# Side-chain replacements in a minibinder against archaeal ribosomal protein uL13

The starting design is a 64-residue minibinder with no well-defined position on its target, the archaeal large ribosomal subunit protein uL13. All structures and binding effects described here are computed, and none is measured.

Target sequence: MSEVREEIFVDAEGIILGRLCTFVAKKALIGYKVNVVNIEKSIVTGSKKVVFGKYKRLREIGGPRFGISIHRTPRGIFKRALINMLPHKRARGREAMERVKAFRGVPESLKDKKLVTVVGASVDKVPNTKYVTVLDIVKFVGGK

Starting design: GDDEEELEDLLVILRFRDNRGRILYLVEPGPVFMRMLRQVRGMSEDEMADFFAEKVREQERRLQ

Modelled complex:
């Protein structure tokens, strides 16, 4: 039997991904159902070159007849970062992960929900920081 | 392994011309696509096109 305290709806737009994940991990571990919207508009600070270089090698089949585009989905980027912050080797962490859902944009079923933001985690609080959105990463690795 | 988990977060889109001249799109998670790449090693382009076209038909049947 799961003990779900409340369901919360988090707007990821403009929020630094790492801090978003920390907030979400904490809430999920104590039993909240966490719904994250606008995940593609979350912010990644730091070097683009490391992230972008890893995926070029998947294009090896290439030729005029077989065109390959590689996309990292926004949900996948968030999911990977969140897993790194949870005790995923234990049932507690796996159960917490199951309480979290992430969405590109705002699904129709959630348009009427009151969205919260992560206090102190906005990129606006860290001026002059180089950054990209999660969507920018998706576009770079395979975006059209 | 780490490579397989890293690929889990990838979505691969293959755009190709089938043997009847149609443009098809195959959309698969990274690990699934990497398995397909191993399966088509050594095939001619026409054989690969047939292989991928069948995967498109299978995907369409499941996802409708």
């Amino acid at each position: 039997m799961s003990e779900v305290r409340e369901e919360i709806f988090v707007d990821a737009e403009g929020i630094i991904l790492g801090r978003l994940c920390t907030f979400v991990a904490k809430k999920a571990l104590i039993g909240y159902k966490v719904n994250v919207v606008n995940i593609e508009k979350s912010i990644v600070t730091g070097s683009k070159k490391v992230v972008f270089g890893k995926y070029k090698r998947l294009r090896e089949i290439g030729g005029p007849r077989f065109g390959i585009s590689i996309h990292r989905t926004p949900r996948g980027i968030f999911k990977r970062a969140l897993i790194n912050m949870l005790p995923h080797k234990r049932a507690r962490g796996r159960e917490a992960m199951e309480r979290v859902k992430a969405f590109r944009g705002v699904p129709e079923s959630l348009k009427d929900k009151k969205l919260v933001t992560v206090v102190g985690a906005s990129v606006d609080k860290v001026p002059n920081t180089k950054y990209v959105t999660v969507l920018d990463i998706v576009k770079f690795v395979g975006g059209k | 392994g780490d490579d397989e988990e890293e690929l889990e977060d990838l979505l691969v889109i293959l755009r190709f011309r089938d043997n009847r001249g149609r443009i098809l799109y195959l959309v698969e998670p990274g690990p699934v696509f990497m398995r397909m790449l191993r399966q088509v090693r050594g095939m001619s382009e026409d054989e690969m096109a047939d292989f991928f076209a069948e995967k498109v038909r299978e995907q369409e049947r499941r996802l409708q």

Each candidate is made from the best design so far and compared with it. Replacements always refer to binder residues.

1. Leu24 to Gln, Gly30 to Met and Pro31 to Asn, applied to the starting design, yield a far tighter predicted binder that settles into a defined position. In the binder's second helix, Met30 lies against target Val51, Lys54, Tyr55 and Leu58, and Asn31 hydrogen-bonds to target Lys54. Gln24, in the second strand, makes no lasting contact. Methionine offers nonpolar surface that glycine lacks, and removing proline may steady the helix, although the individual contributions are not separated. All three replacements are carried forward.

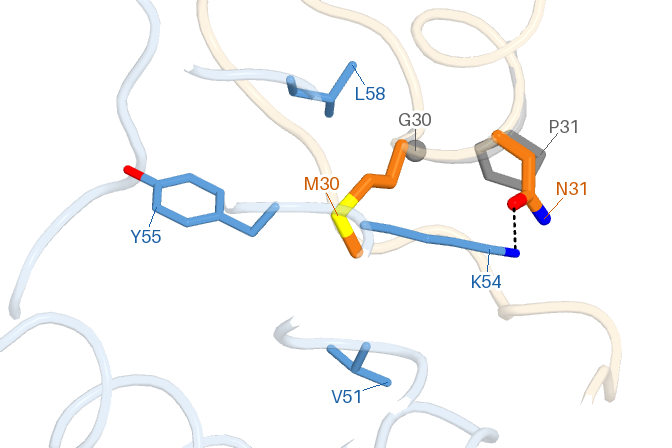
Gly30 to Met and Pro31 to Asn are shown beside target Val51, Lys54, Tyr55 and Leu58, with old side chains gray, new ones orange and target residues blue. Throughout, dashed lines are the polar contacts of just the one model drawn; only those that persist from model to model count as bonds in the text.

2. It seems that Leu10 to Trp, Met48 to Tyr and Phe52 to Tyr are together highly unfavorable to predicted binding. Beforehand, loop residue Leu10 rests against target Val44 and Ile137, while Met48 and Phe52 in the binder's third helix both meet target Phe66. Afterwards, the binder has no reliable placement. Tryptophan may crowd its site, and the tyrosines may bring hydroxyl groups into a nonpolar cluster. None is kept.

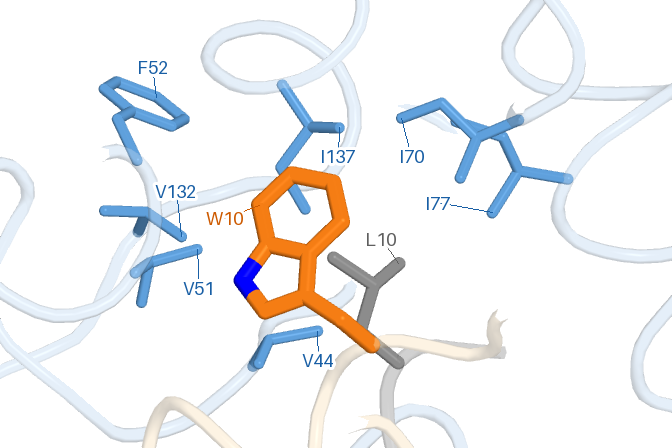
Leu10 to Trp is shown among target residues including Val44, Ile70 and Ile137.

3. If the binder acquires Glu8 to Lys, the complex is expected to be far less stable. Glu8, in the first helix, touches target Ile16 and forms a salt bridge with target Arg19. With lysine, the binder loses its defined position, probably because the charge reversal turns attraction to that arginine into repulsion. Glu8 stays.

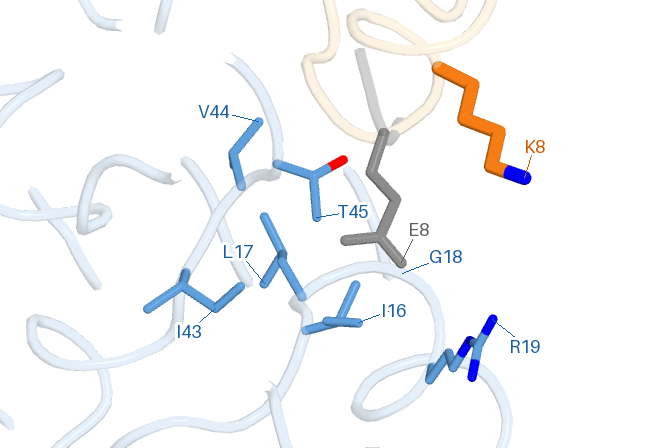
Glu8 to Lys is shown near target Ile16, Arg19 and Thr45.

4. With Val27 to Asp, the binder's modelled hold on the target loosens. Val27, in the second strand, leans on target Arg80, and aspartate keeps that contact while adding a salt bridge. However, binder Ile13 loses contact with the same arginine, and binder Gln59 loses its hydrogen bond to target Asn84. The new charge pair apparently does not repay these losses and the cost of stripping water from a carboxylate. Val27 is retained.

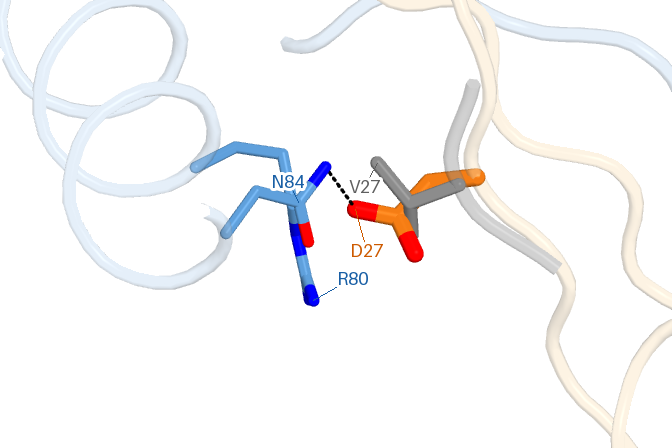
Val27 to Asp is shown with target Arg80 and Asn84.

5. The binder with Ile13 to His, Met48 to Val and Gln59 to Ser is predicted to bind far less avidly than the best design so far. Ile13, in the first strand, pairs its backbone with target Ser69 and contacts target His71 and Arg80. In the third helix, Met48 meets target Phe66 and Gln59 hydrogen-bonds to target Asn84. The candidate finds no settled position and is set aside. Histidine may be too polar, or valine and serine too short to reach their partners.

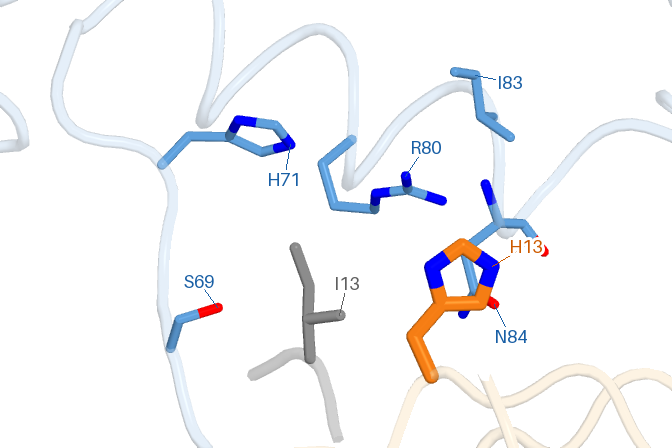
Ile13 to His is shown beside target Ser69, His71 and Arg80.

6. Leu14 to Ile yields a far looser predicted binder. Leu14, in the first strand, fits against target Phe66 and Ile68, whereas the isoleucine variant cannot be placed reliably. The two side chains match in size and are similarly hydrophobic, which suggests that this site is sensitive to shape: isoleucine branches one carbon closer to the backbone. Leu14 stays.

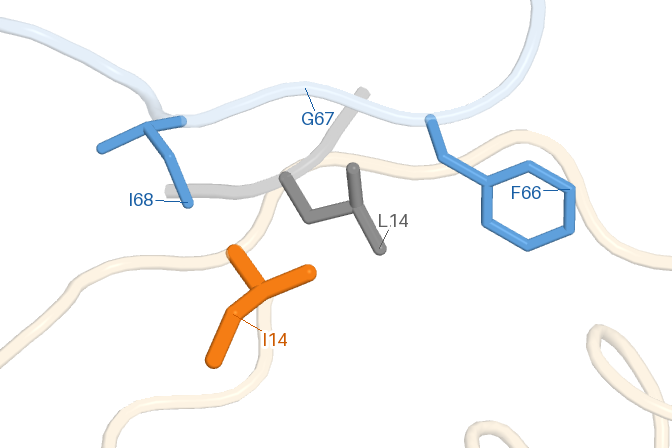
Leu14 to Ile is shown with target Phe66, Gly67 and Ile68.

7. Asp3 to Ser, Glu5 to Asp and Leu63 to His, placed in the best design so far, appear strongly unfavorable to computed binding. In the first helix, Asp3 forms a salt bridge with target Lys130, while Glu5 only grazes target Val50, Lys54 and Lys130. Leu63, in the third helix, brushes the target from Asn84 to His88. No clear binding arrangement survives the replacements, and they are dropped. Losing the salt bridge may matter, but these mostly light contacts do not readily explain so large an effect.

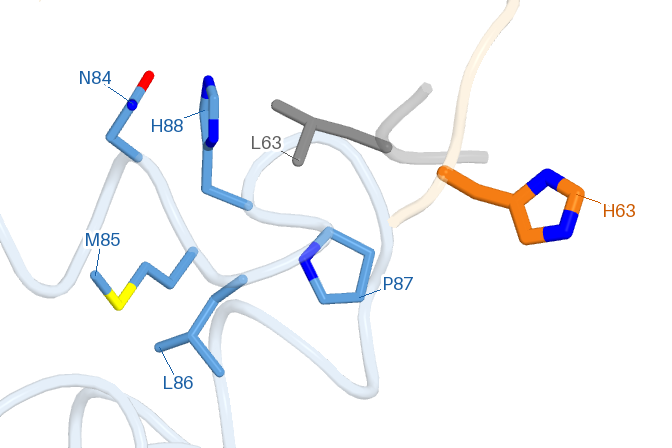
Leu63 to His is shown along the target stretch from Asn84 to His88.

8. Assuming the binder acquires Leu37 to Val, Glu60 to Arg and Leu63 to Phe, the complex is predicted to be much less stable. Leu37, in the second helix, contacts target Leu58 and Ile61. In the third helix, Glu60 forms a salt bridge with target Lys89, and Leu63 sits at the fringe of the interface. The candidate has no defined placement and is not kept. Plausible causes include valine's shorter reach and repulsion between the new arginine and the target lysine.

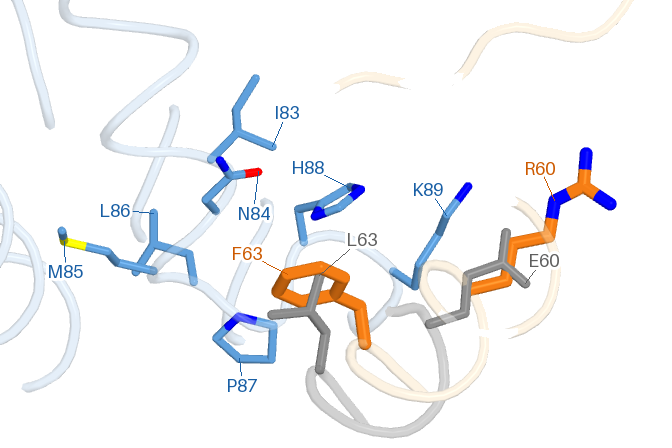
Leu63 to Phe and Glu60 to Arg are shown beside target residues Ile83 through Lys89.

9. With Glu8 to Ser, Leu11 to Ile and Leu14 to Met, the predicted hold on the target loosens greatly. Serine cannot reproduce the salt bridge from Glu8 to target Arg19. The other replacements reshape the first strand, where Leu11 meets target Ala81 and Asn84, and Leu14 meets target Phe66 and Ile68. The binder no longer settles on the target, and either the lost charge or the altered shapes could be responsible. All three are discarded.

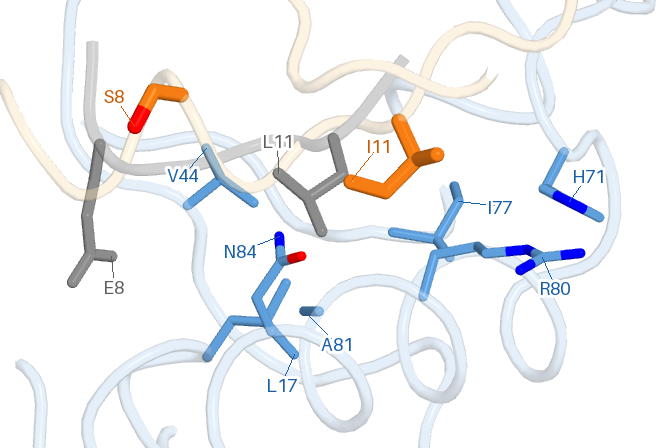
Leu11 to Ile and Glu8 to Ser are shown with target residues including Leu17, Val44, Ala81 and Asn84.

10. The binder with Arg20 to Glu, Met30 to Gly and Leu37 to Met is expected to bind much less avidly. Loop residue Arg20 has no persistent target partner, and Leu37 lies against target Leu58 and Ile61. Returning position 30 to glycine removes the side chain that covers target Val51, Lys54, Tyr55 and Leu58. Like the starting design, this candidate lacks a defined position, which fits an important role for Met30 without isolating it. The candidate is dropped.

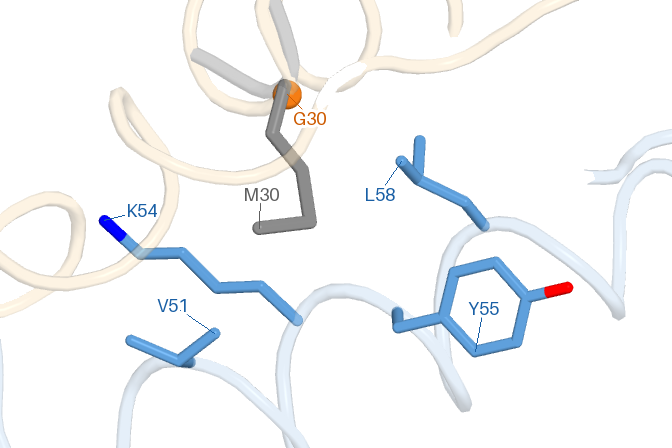
Met30 to Gly is shown opposite target Val51, Lys54, Tyr55 and Leu58.

11. Leu37 to Tyr, applied to the best design so far, yields a tighter predicted binder. Tyrosine keeps the second helix against target Leu58 and Ile61 and also reaches target Gly62. Its ring plausibly covers surface left open by the glycine's lack of a side chain. Elsewhere, binder Glu8 gains a backbone hydrogen bond with target Thr45, and binder Val12 shifts from target Leu58 to Tyr55. Binder Arg17 comes close to target Arg65, a meeting of like charges that is apparently tolerated. Tyr37 is carried forward.

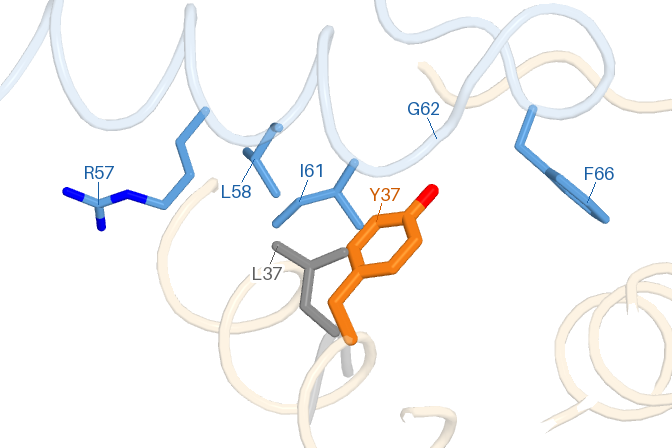
Leu37 to Tyr is shown with target Leu58, Ile61 and Gly62.

12. It seems that Val27 to Leu, placed in the design that now carries Tyr37, is highly unfavorable to predicted binding. The longer side chain contacts target Asn84 in place of Arg80, and binder Phe33 loses contact with target Ile68. Taken with the aspartate result, this suggests that the position suits a compact, nonpolar residue with valine's preference for strands. Val27 stays.

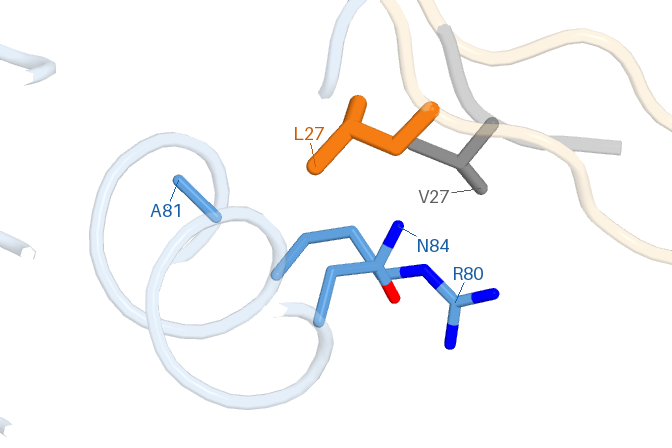
Val27 to Leu is shown near target Arg80, Ala81 and Asn84.

13. If the binder acquires Ile13 to Phe, the modelled complex becomes far less stable. Ile13 makes a backbone hydrogen bond with target Ser69 and rests against target Arg80, but the phenylalanine variant has no dependable placement. A rigid ring may not fit beside the arginine without disturbing the pairing of binder and target strands. Ile13 is retained.

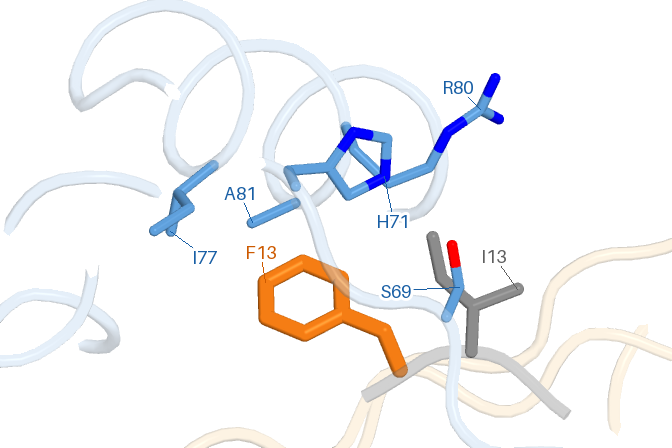
Ile13 to Phe is shown among target Ser69, His71, Ile77, Arg80 and Ala81.

14. With Arg15 to Met, the computed hold on the target loosens. This first-strand position keeps its backbone hydrogen bond with target Gly67, so the local contacts do not explain the decline. Farther away, binder Glu8 loses its contact with target Ile16 and its backbone bond to target Thr45, while binder Arg17 is no longer close to target Arg65. The effect may be indirect, through a small change in how the binder sits. Arg15 stays.

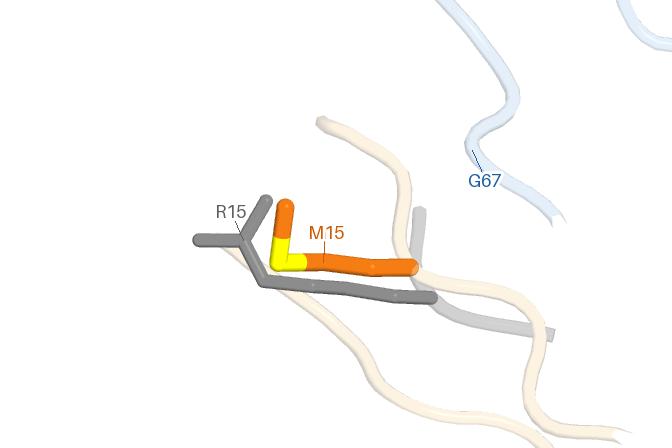
Arg15 to Met is shown beside target Gly67.

15. The binder with Leu14 to Phe, Val27 to Gln and Phe52 to Arg is predicted to bind far less avidly. Binder Leu14 and Phe52 both contact target Phe66, with Leu14 also touching target Ile68, and Val27 lies against target Arg80. The replacements add bulk and charge to a hydrophobic cluster and make position 27 longer and polar. Any of these could explain why the candidate has no settled position, and none is kept.

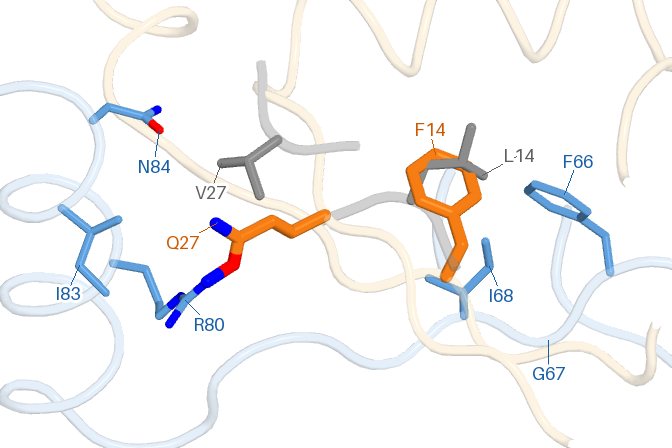
Leu14 to Phe and Val27 to Gln are shown with target Phe66, Ile68, Arg80 and Asn84.

16. Asp9 to Leu, Ile13 to Val and Phe33 to Val together yield a much looser predicted binder, which sits differently on the target. Loop residue Asp9 only skims target Val44, whereas Leu9 contacts target Met85. Val13 keeps the backbone bond to target Ser69 but loses target Arg80, and Val33, in the second helix, keeps target Leu58 but loses target Ile68. Binder Leu7, Leu10 and Leu11 pick up target Lys54, Tyr55 and Arg80 respectively, while binder Glu8 leaves target Ile16 and Thr45. The new contacts apparently do not make up for those lost, and the candidate is set aside.

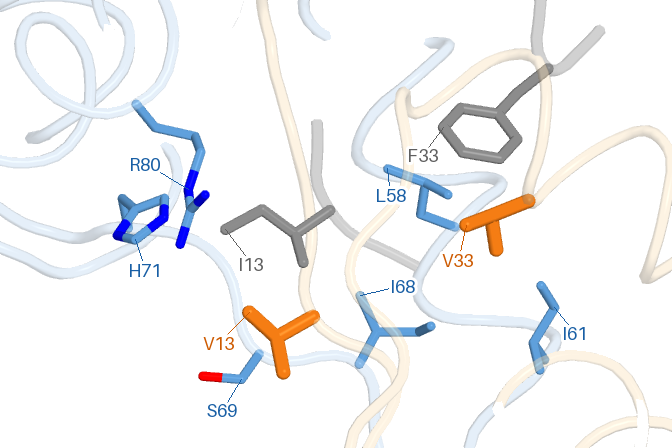
Ile13 to Val and Phe33 to Val are shown near target Leu58, Ile68, Ser69 and Arg80.

17. Glu8 to Ser, Arg15 to Glu and Phe16 to Trp appear strongly unfavorable to modelled binding. In the first strand, Glu15 preserves the backbone bond to target Gly67, and Trp16 contacts target Phe66 as Phe16 does. Ser8, however, gives up the interactions with target Ile16, Arg19 and Thr45. Binder Val12 and Ile13 also lose target Tyr55 and Arg80 respectively, although new contacts form with target Lys54 and Arg65. Losing Glu8 is a likely contributor, given the other results at that position, but Arg15 is also sensitive to replacement. None of the three is kept.

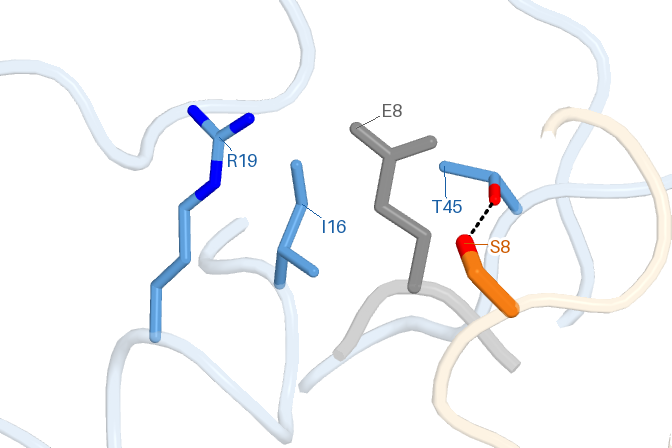
Glu8 to Ser is shown with target Ile16, Arg19 and Thr45.

18. Assuming the binder acquires Leu14 to Phe, Arg15 to Phe and Phe52 to Trp, the complex is expected to be far less stable. Binder Leu14 and Phe52 already lie against target Phe66, and Arg15 pairs its backbone with the adjacent target Gly67. With the three new aromatic side chains, no clear placement emerges, perhaps because they overfill the space around this part of the target. The candidate is discarded.

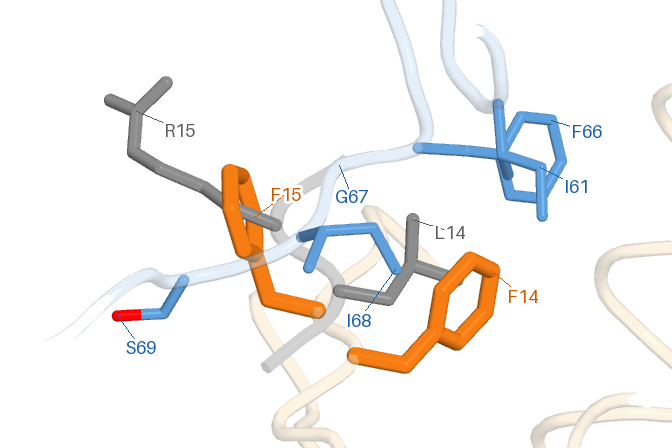
Arg15 to Phe and Leu14 to Phe are shown beside target Phe66, Gly67, Ile68 and Ser69.

The best design overall is candidate 11, which combines Leu24 to Gln, Gly30 to Met, Pro31 to Asn and Leu37 to Tyr. It has a well-defined modelled interface and is predicted to bind far better than the starting design.

Final design: GDDEEELEDLLVILRFRDNRGRIQYLVEPMNVFMRMYRQVRGMSEDEMADFFAEKVREQERRLQ

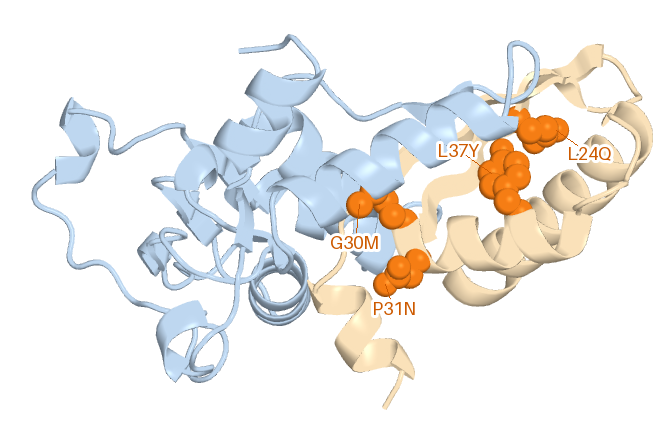
The whole final complex is shown with the target in pale blue, the binder in pale orange and the side chains that differ from the start as orange spheres.

The predictions favor a binder whose first strand pairs with the target's strand, through backbone hydrogen bonds from binder Ile13 and Arg15 to target Ser69 and Gly67. Beside this pairing, binder Leu14, Phe16, Met48, Ala49 and Phe52 surround target Phe66 with nonpolar side chains. The fit appears exacting, since single replacements favor Ile over Phe at binder position 13, Leu over Ile at 14 and Arg over Met at 15.

Along the target helix from Val51 to Gly62, the predictions favor long or aromatic side chains, supplied by binder Met30, Phe33, Met34 and Tyr37, with Asn31 adding a hydrogen bond. Of the retained replacements, only Tyr37 shows its predicted benefit in isolation. Elsewhere, binder Leu10 covers target Val44, Ile70 and Ile137, and the compact Val27 suits target Arg80. Acidic binder residues meet basic target residues: Glu8 with Arg19, Asp46 with Arg65 and Glu60 with Lys89.

The predictions disfavor reversing the charge at binder position 8, enlarging or charging position 27, and reshaping positions 13 and 14. Less certainly, because the evidence comes from combined replacements, they also disfavor shrinking the second helix's contact residues and adding bulk or polarity around target Phe66.